The target was the YlxR domain-containing protein from Sebaldella.

Target sequence: MPERMCMICKKRSEKQNLFRFSSVDGRYLYDKKQKIQSRGFYLCDNPACLNALSKHKKVKVEADELIKILNVLKKKNKDILDILKTMRGSENLVYGMEENMEAMKKGRVKLIVVPADIKKNHMIELETLCERHKVKKIVTGKREDLEKIFERNLNIVGIMNKRAIEGIMKKLEVTDEST

Starting nanobody (VHH), numbered sequentially along the chain: EVQLLESGGGLVQAGDSLRLSCAASGRTAQILLMGWFRQAPGKEREFVAAINLLLDKTYYADSVKGRFTISRDNAKNTVYLQMNSLKPEDTAIYYCAANELTLRPIGLRPESYDYWGQGTQVTVSS

Here is the predicted structure of the unmutated complex.
């Protein structure tokens, strides 16, 4: 698959990992299926890039189209947080960075949820352990969202329960073009 | 970052079996779906089978259900496609493909896959 560059942050990714906007009748529209044969550009899923696009001096995208992207990002974040909230107080979760690092080493955690505003040094440490122990990570939300849900100071949540992982994966999966 | 290498293709007769392998190397921890597509001459690339590496859930195209089985060896970062009861219409270049866990929509269409192998030819004669 060809690579494309996010117009804002300039990072390169495969085009299917980017939001595409295509020019139709002189306006840029969100091209969900990336099949419109016209001029366009790509945007990554970083909310900071969406915010910068909304204020871009040269490229004008109407608010309605920007709201479509915002809603996609917020809906997936909310869905994941809602699932985590329903598991509050259960034995299915591991709370905190130190506890999750130990659980990953023991093979008890296969998926972690990491807030997007986690400190860089913590992310580097987590990514090293995730690679070593084959742990998947979801980067979404903010630290305060997790702290509010779990009513404690908290930076990451690990998930041990297979059914909980299945629930999260269902919220992330999109079947074919009918969706 | 991730490289995929297919092997196991070849020429066989209708009714025979063949096993394809795809080895992943590089930074593989975030690979979520890994699987196979095929492309016959003059046709579009089509989905064959995939496995979700977090859940071990498998997916098959209707045309191969019951005949093909996808599996994996987690220790070797390798996915296998066991192809039984091969038919001439299974003749194609078979491509290994993989994607990473993201918040973006995850599907079985080629557009959802980040990494692709170079392909291995499977030819089924009458």
């Amino acid at each position: 698959m060809p690579e494309r560059m996010c117009m804002i942050c300039k990072k390169r990714s495969e085009k299917q990992n980017l939001f595409r906007f295509s020019s139709v009748d002189g306006r840029y529209l969100y091209d969900k299926k990336q099949k419109i044969q016209s001029r366009g550009f790509y945007l990554c899923d970083n909310p900071a890039c969406l915010n910068a696009l909304s204020k871009h001096k040269k490229v004008k995208v109407e608010a309605d189209e920007l709201i479509k992207i915002l809603n996609v990002l917020k809906k997936k974040n909310k869905d994941i947080l809602d699932i985590l909230k329903t598991m509050r107080g259960s034995e299915n979760l591991v709370y905190g960075m130190e506890e999750n690092m130990e659980a990953m080493k023991k093979g008890r955690v296969k998926l972690i949820v990491v807030p997007a505003d986690i400190k860089k040094n913590h992310m580097i440490e987590l990514e090293t352990l995730c690679e070593r122990h084959k742990v998947k990570k979801i980067v979404t939300g903010k630290r305060e969202d997790l702290e509010k849900i779990f009513e404690r100071n908290l930076n990451i949540v690990g998930i041990m329960n297979k059914r909980a992982i299945e629930g999260i994966m269902k919220k992330l999966e999109v079947t074919d073009e009918s969706t | 970052e991730v490289q995929l290498l297919e092997s196991g293709g070849g020429l066989v007769q209708a009714g025979d079996s063949l096993r394809l392998s795809c080895a992943a190397s590089g930074r593989t921890a975030q690979i979520l779906l890994m699987g196979w597509f095929r492309q016959a001459p003059g046709k579009e690339r089509e989905f064959v089978a995939a496995i979700n590496l977090l859940l071990d859930k498998t997916y098959y195209a209707d045309s191969v259900k019951g005949r093909f089985t996808i599996s994996r060896d987690n220790a070797k970062n390798t996915v296998y496609l066991q192809m039984n009861s091969l038919k001439p219409e299974d003749t194609a270049i078979y491509y290994c493909a993989a994607n990473e866990l993201t918040l973006r929509p995850i599907g079985l269409r080629p557009e959802s896959y980040d990494y692709w192998g170079q392909g291995t030819q499977v030819t089924v004669s009458s």

All structures and effects on binding were predicted by computer, not measured.

## Mutant 1: N52Q and G107T

Binder residues N52 in CDR2 and G107 in CDR3 only grazed target E173 and V174, respectively. With both substituted, predicted affinity rose, and this mutant became the reference, the design to build on and beat. Q52 lightly touched target M169 as well as E173, while T107 stayed at the edge of V174. These faint contacts did not explain the gain.

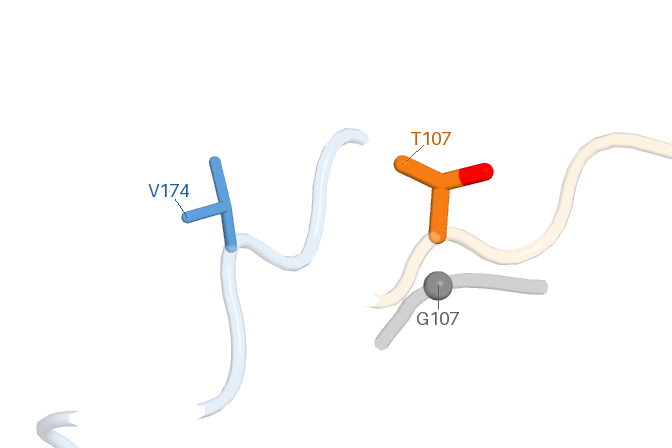
G107T beside target V174, with the old side chain in gray, the new one in orange and the target in blue. Each close-up shows one of several predicted models, with close polar atoms joined by dashes; the description keeps to bonds found in a majority of the models.

## Mutant 2: N99R and P105T

In CDR3, N99 had no consistent partner, while P105 rested against target K32 and V174. The mutant ranked higher, and both substitutions were kept. R99 found no steady contact either, but T105 held on to target V174 and added a hydrogen bond to K76. Binder I106 gained packing and a backbone hydrogen bond with target L172, although binder L101 left target M169. Threonine's hydroxyl, which proline lacks, may have helped, but its effect was not separated from that of R99.

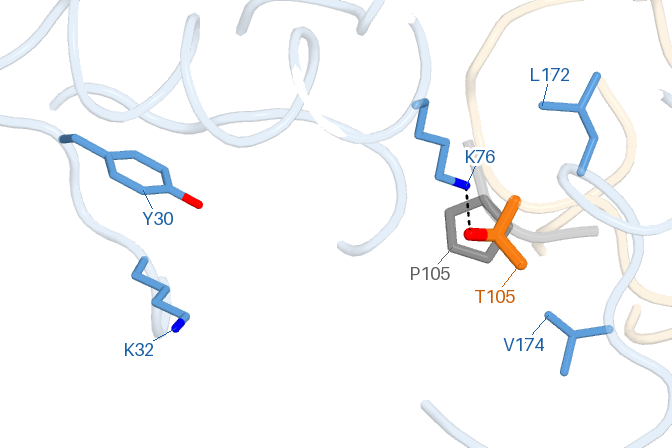
P105T with target K32, K76, L172 and V174.

## Mutant 3: R27P and L32F

In CDR1, R27 brushed target E127 and E131, and L32 lay against target K136 and M169. The modelled interface deteriorated sharply, so the reference stood. P27 only skimmed target E131, and F32 kept M169 but traded K136 for E173. Binder L101 also returned to M169. Removing a positive charge near glutamates, constraining the loop with proline or adding a bulky ring could each have been responsible.

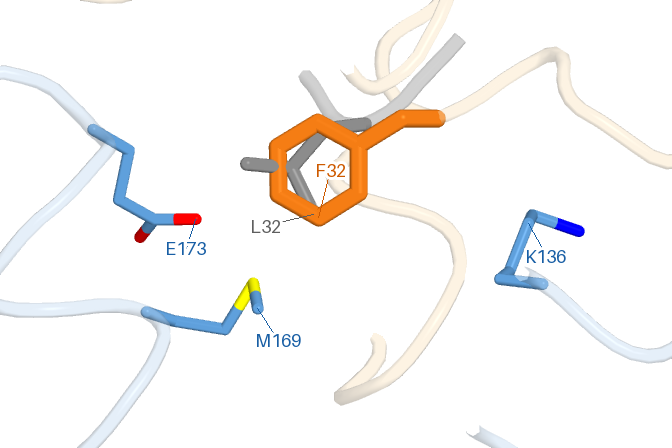
L32F with target K136, M169 and E173.

## Mutant 4: Q30Y and T107W

Binder Q30 in CDR1 hydrogen-bonded to the backbone of target V135 and K137 and leaned on K136, while binder T107 just reached target V174. This mutant was a far poorer predicted binder and was dropped. It could not be placed reliably on the target, leaving its contacts unknown. Tyrosine probably could not reproduce the amide's bonds to the target backbone, though the large tryptophan may also have interfered.

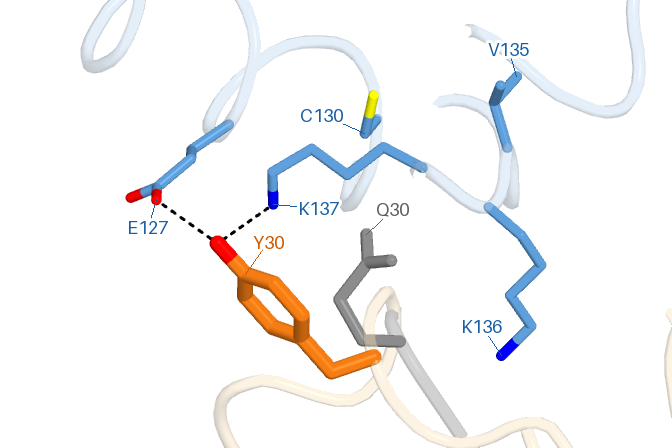
Q30Y near target V135, K136 and K137.

## Mutant 5: Q30N

The same glutamine, bonded to the backbone of target V135 and K137, was shortened by one methylene. The substitution was expected to enhance affinity and entered the reference. N30 kept only the bond to target K137. Elsewhere, binder Y59, N74 and L101 gained packing against target T175, K134 and M169, respectively, while binder L32 left target K136. The shorter amide may have let the rest of the nanobody settle more favorably.

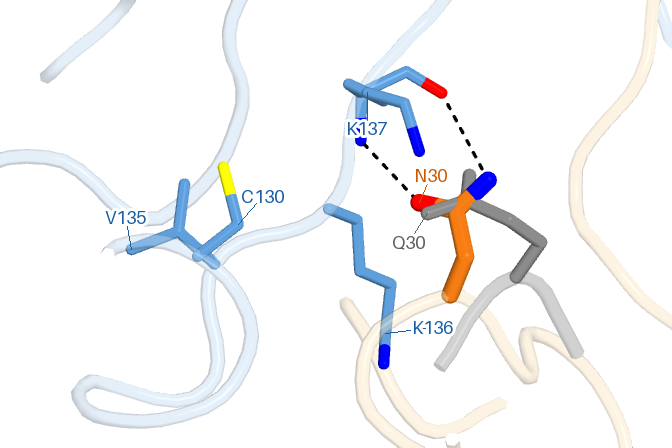
Q30N with target C130, V135, K136 and K137.

## Mutant 6: L55K and L103A

L55 in CDR2 sat against K162, I165, E166 and M169 on a target helix. L103 in CDR3 contacted target T140 and hydrogen-bonded through its backbone to target K76. Predicted affinity fell steeply, and both leucines stayed. No dependable binding arrangement emerged. Lysine would put charge on a partly hydrophobic surface beside target K162, and alanine would give up most of a leucine's packing, so either could have done the damage.

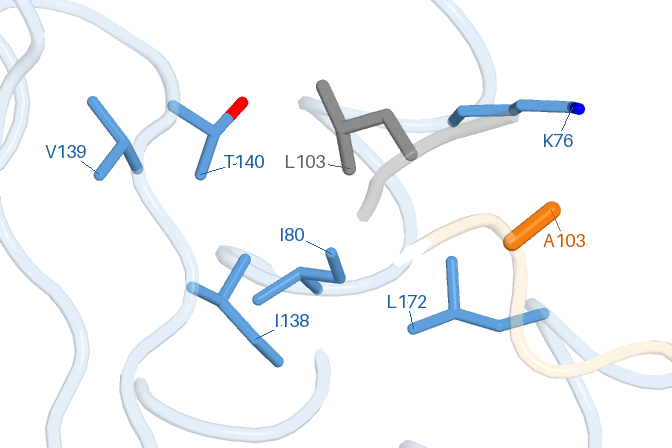
L103A, laid onto the reference pose, with target K76, I80, I138, T140 and L172.

## Mutant 7: Q52S and L54Y

In CDR2, Q52 by now hydrogen-bonded to target E173, and L54 nestled among target K110, L111, K136, I165 and M169. The mutant ranked far lower and was set aside. S52 preserved the hydrogen bond, but Y54 lost the target's strand residues and touched only I165, E166 and M169 on the helix. Binder L55 and L32 also lost partners and moved onto target E173. Tyrosine was probably too large for the leucine's niche, although a cost from serine could not be excluded.

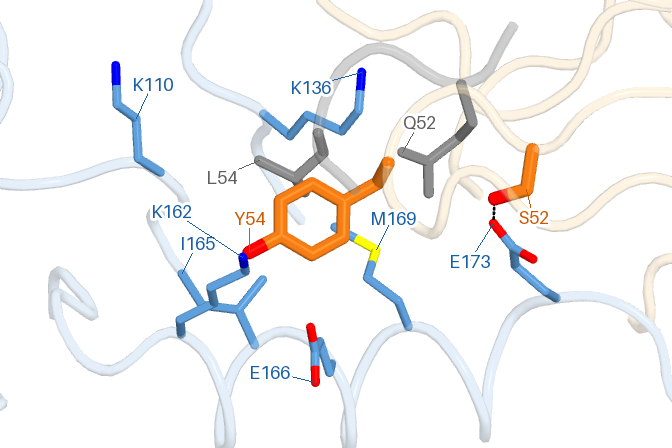
L54Y and Q52S with target K110, K136, I165, E166, M169 and E173.

## Mutant 8: G26R and T107Y

G26 in CDR1 made glancing contact with target E131, as binder T107 did with target V174. Together the substitutions were expected to reduce affinity, and neither was kept. R26 found no stable partner despite the nearby glutamate, Y107 still only grazed V174, and binder L101 lost target M169. The larger side chains seemingly added little to offset that loss, and glycine's flexibility may have been useful.

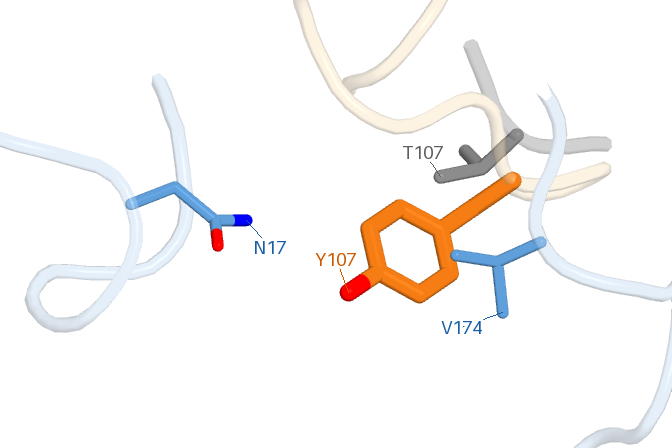
T107Y with target N17 and V174.

## Mutant 9: T102I

T102 in CDR3 had only marginal contact with target L172. Isoleucine here made a much poorer predicted binder, so threonine remained. I102 engaged L172 no better. Binder L103 gained target I138, but binder Q52 lost its bond to target E173, and binder N74 and L101 came away from target K134 and M169. As both side chains are beta-branched, the lost hydroxyl or extra bulk may have altered the loop's shape.

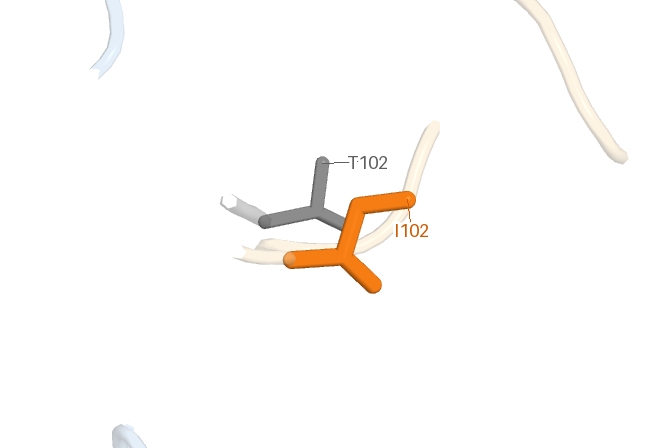
T102I, with no target residue close enough to be drawn.

## Mutant 10: L101F and I106L

In CDR3, L101 lay against target I138 and M169. Binder I106 paired its backbone with target L172 and V174 and packed against L172 and E173. The modelled interface deteriorated greatly, and the reference was retained. F101 additionally reached target L111, K136 and L172, while L106 kept the backbone pairing but lost packing with L172. Binder Y59 gained a bond to target E173, but binder L103 and N74 lost target T140 and K134. The ring may have won its contacts by displacing neighbors, or isoleucine's branching may have better suited the paired backbone.

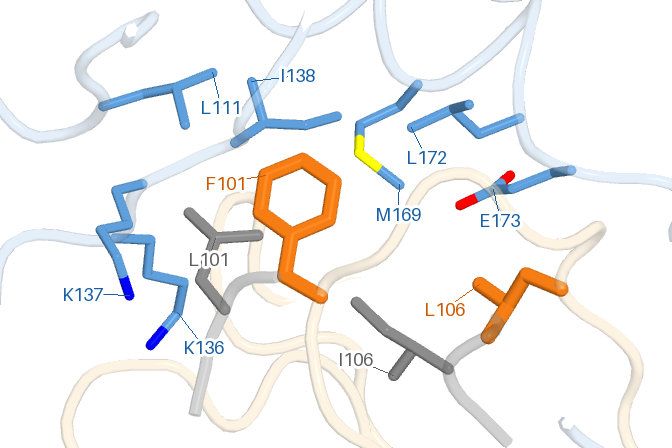
L101F and I106L with target L111, K136, I138, M169, L172 and E173.

## Mutant 11: A29N

A29 in CDR1 rested on target E131, and its backbone hydrogen-bonded to target E131 and K136. Predicted affinity fell a long way, and alanine was retained. N29 pressed against target C130 and E131 and kept the K136 bond, but the E131 bond disappeared, as did binder N74's packing with target K134. A small side chain probably let the backbone approach closely here.

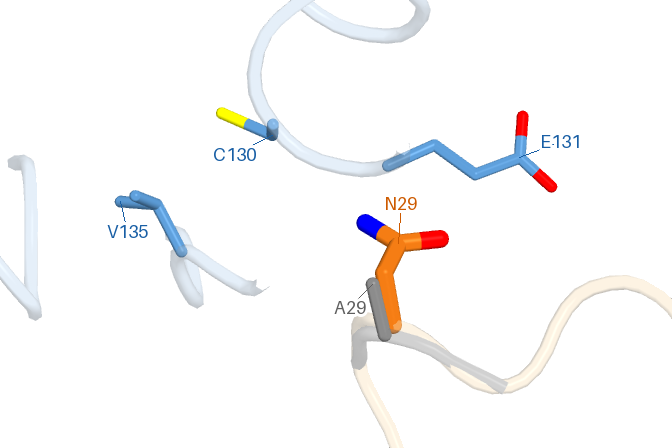
A29N with target C130, E131 and V135, the reference binder laid onto the new pose.

## Mutant 12: I31Y and R104E

The backbone of I31 in CDR1 bonded to target K136, and R104 in CDR3 lay against target D45. This pair ranked far lower than the reference and was discarded. The modelled placement was too uncertain to assign contacts. Glutamate could have been repelled by D45, tyrosine could have distorted CDR1, or both.

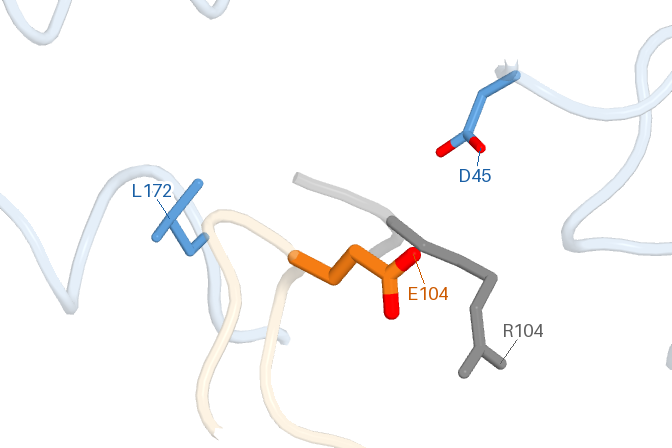
R104E, laid onto the reference pose, with target D45 and L172.

## Mutant 13: T28I

T28 in CDR1 hydrogen-bonded to target E131 through both backbone and side chain. Predicted affinity was essentially unchanged, and the substitution was not adopted. I28 kept only the backbone bond, while binder N74 exchanged packing for a backbone hydrogen bond with target K134. The hydroxyl thus appeared dispensable, or its loss was compensated.

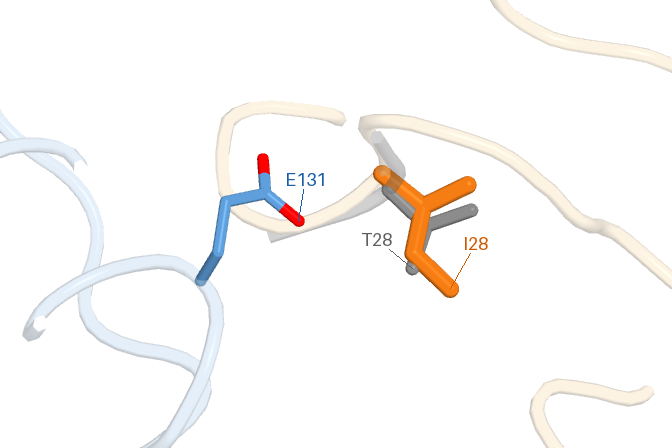
T28I beside target E131, the reference binder laid onto the new pose.

## Mutant 14: L53Q

L53 in CDR2 scarcely reached target K136. The glutamine mutant was a poorer predicted binder, so leucine stayed. Q53 packed against K136 and binder Y59 gained a bond to target E173, but binder N74 and L101 lost target K134 and M169. Leucine may have mattered more for supporting the binder's loops than for touching the target.

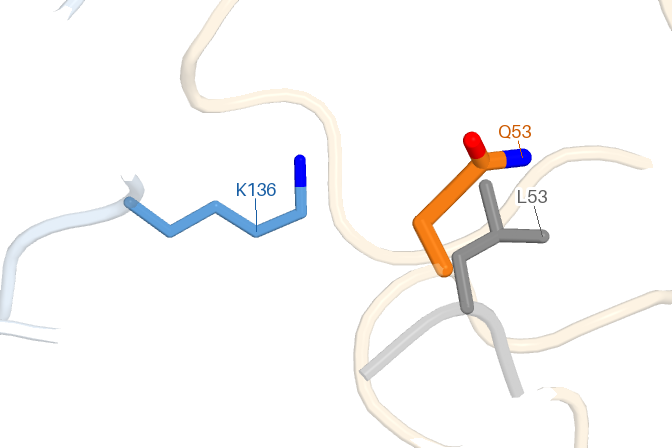
L53Q beside target K136.

## Mutant 15: R109K

R109 in CDR3 had no lasting contact with the target. The mutant ranked about level with the reference, which was kept. K109 likewise found no partner, while binder R104 gained a bond to the backbone of target N17 and binder N74 lost its packing with target K134. Conserving the charge at a noncontacting position probably disturbed little.

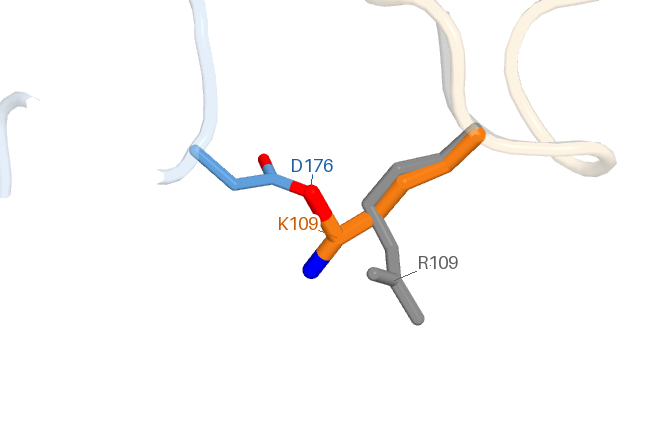
R109K with target D176, the reference binder laid onto the new pose.

## The final design and what the target favored

The best design was mutant 5, which carried Q30N, N52Q, N99R, P105T and G107T. It ranked far higher than the starting nanobody, and its interface was predicted with confidence. Only Q30N was tested alone among these substitutions.

Final sequence: EVQLLESGGGLVQAGDSLRLSCAASGRTANILLMGWFRQAPGKEREFVAAIQLLLDKTYYADSVKGRFTISRDNAKNTVYLQMNSLKPEDTAIYYCAARELTLRTITLRPESYDYWGQGTQVTVSS

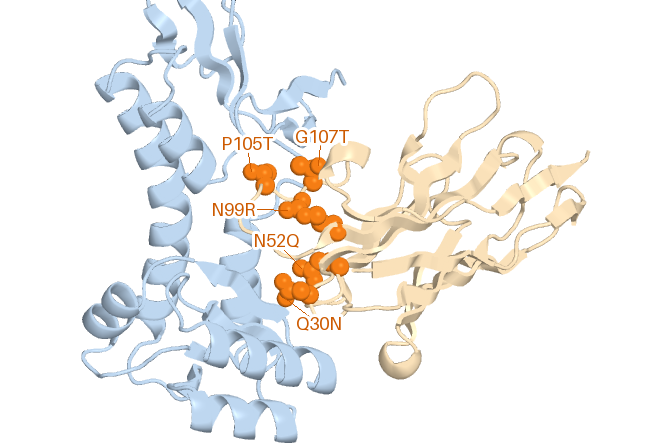
The final complex, with the target in pale blue, the binder in pale orange and side chains that differ from the start as orange spheres.

The predictions favored a CDR1 able to bring its backbone close to target E131 and K136. That meant a small alanine at binder position 29 and a short amide at 30 to reach the backbone of target K137. Binder R27 added a salt bridge to target E127 in the final model, while position 28 tolerated isoleucine.

The hydrophobic center was carried by binder leucines 32, 54, 55 and 101, gathered around target M169 and together covering L111, I138 and I165. Beside them, binder Q52 bonded to target E173. In CDR3, the favored arrangement had L103 against target T140, a positive R104 by target D45, the T105 hydroxyl bonded to target K76, and the I106 backbone paired with target L172 and V174.

The predictions argued against adding aromatic bulk, since every mutant with a new ring ranked lower, though each also carried a second substitution. The same caveat applied to lysine at binder position 55, alanine at 103 and glutamate at 104. They also favored keeping binder L53 and T102, where single substitutions lowered predicted affinity even though the original residues hardly touched the target.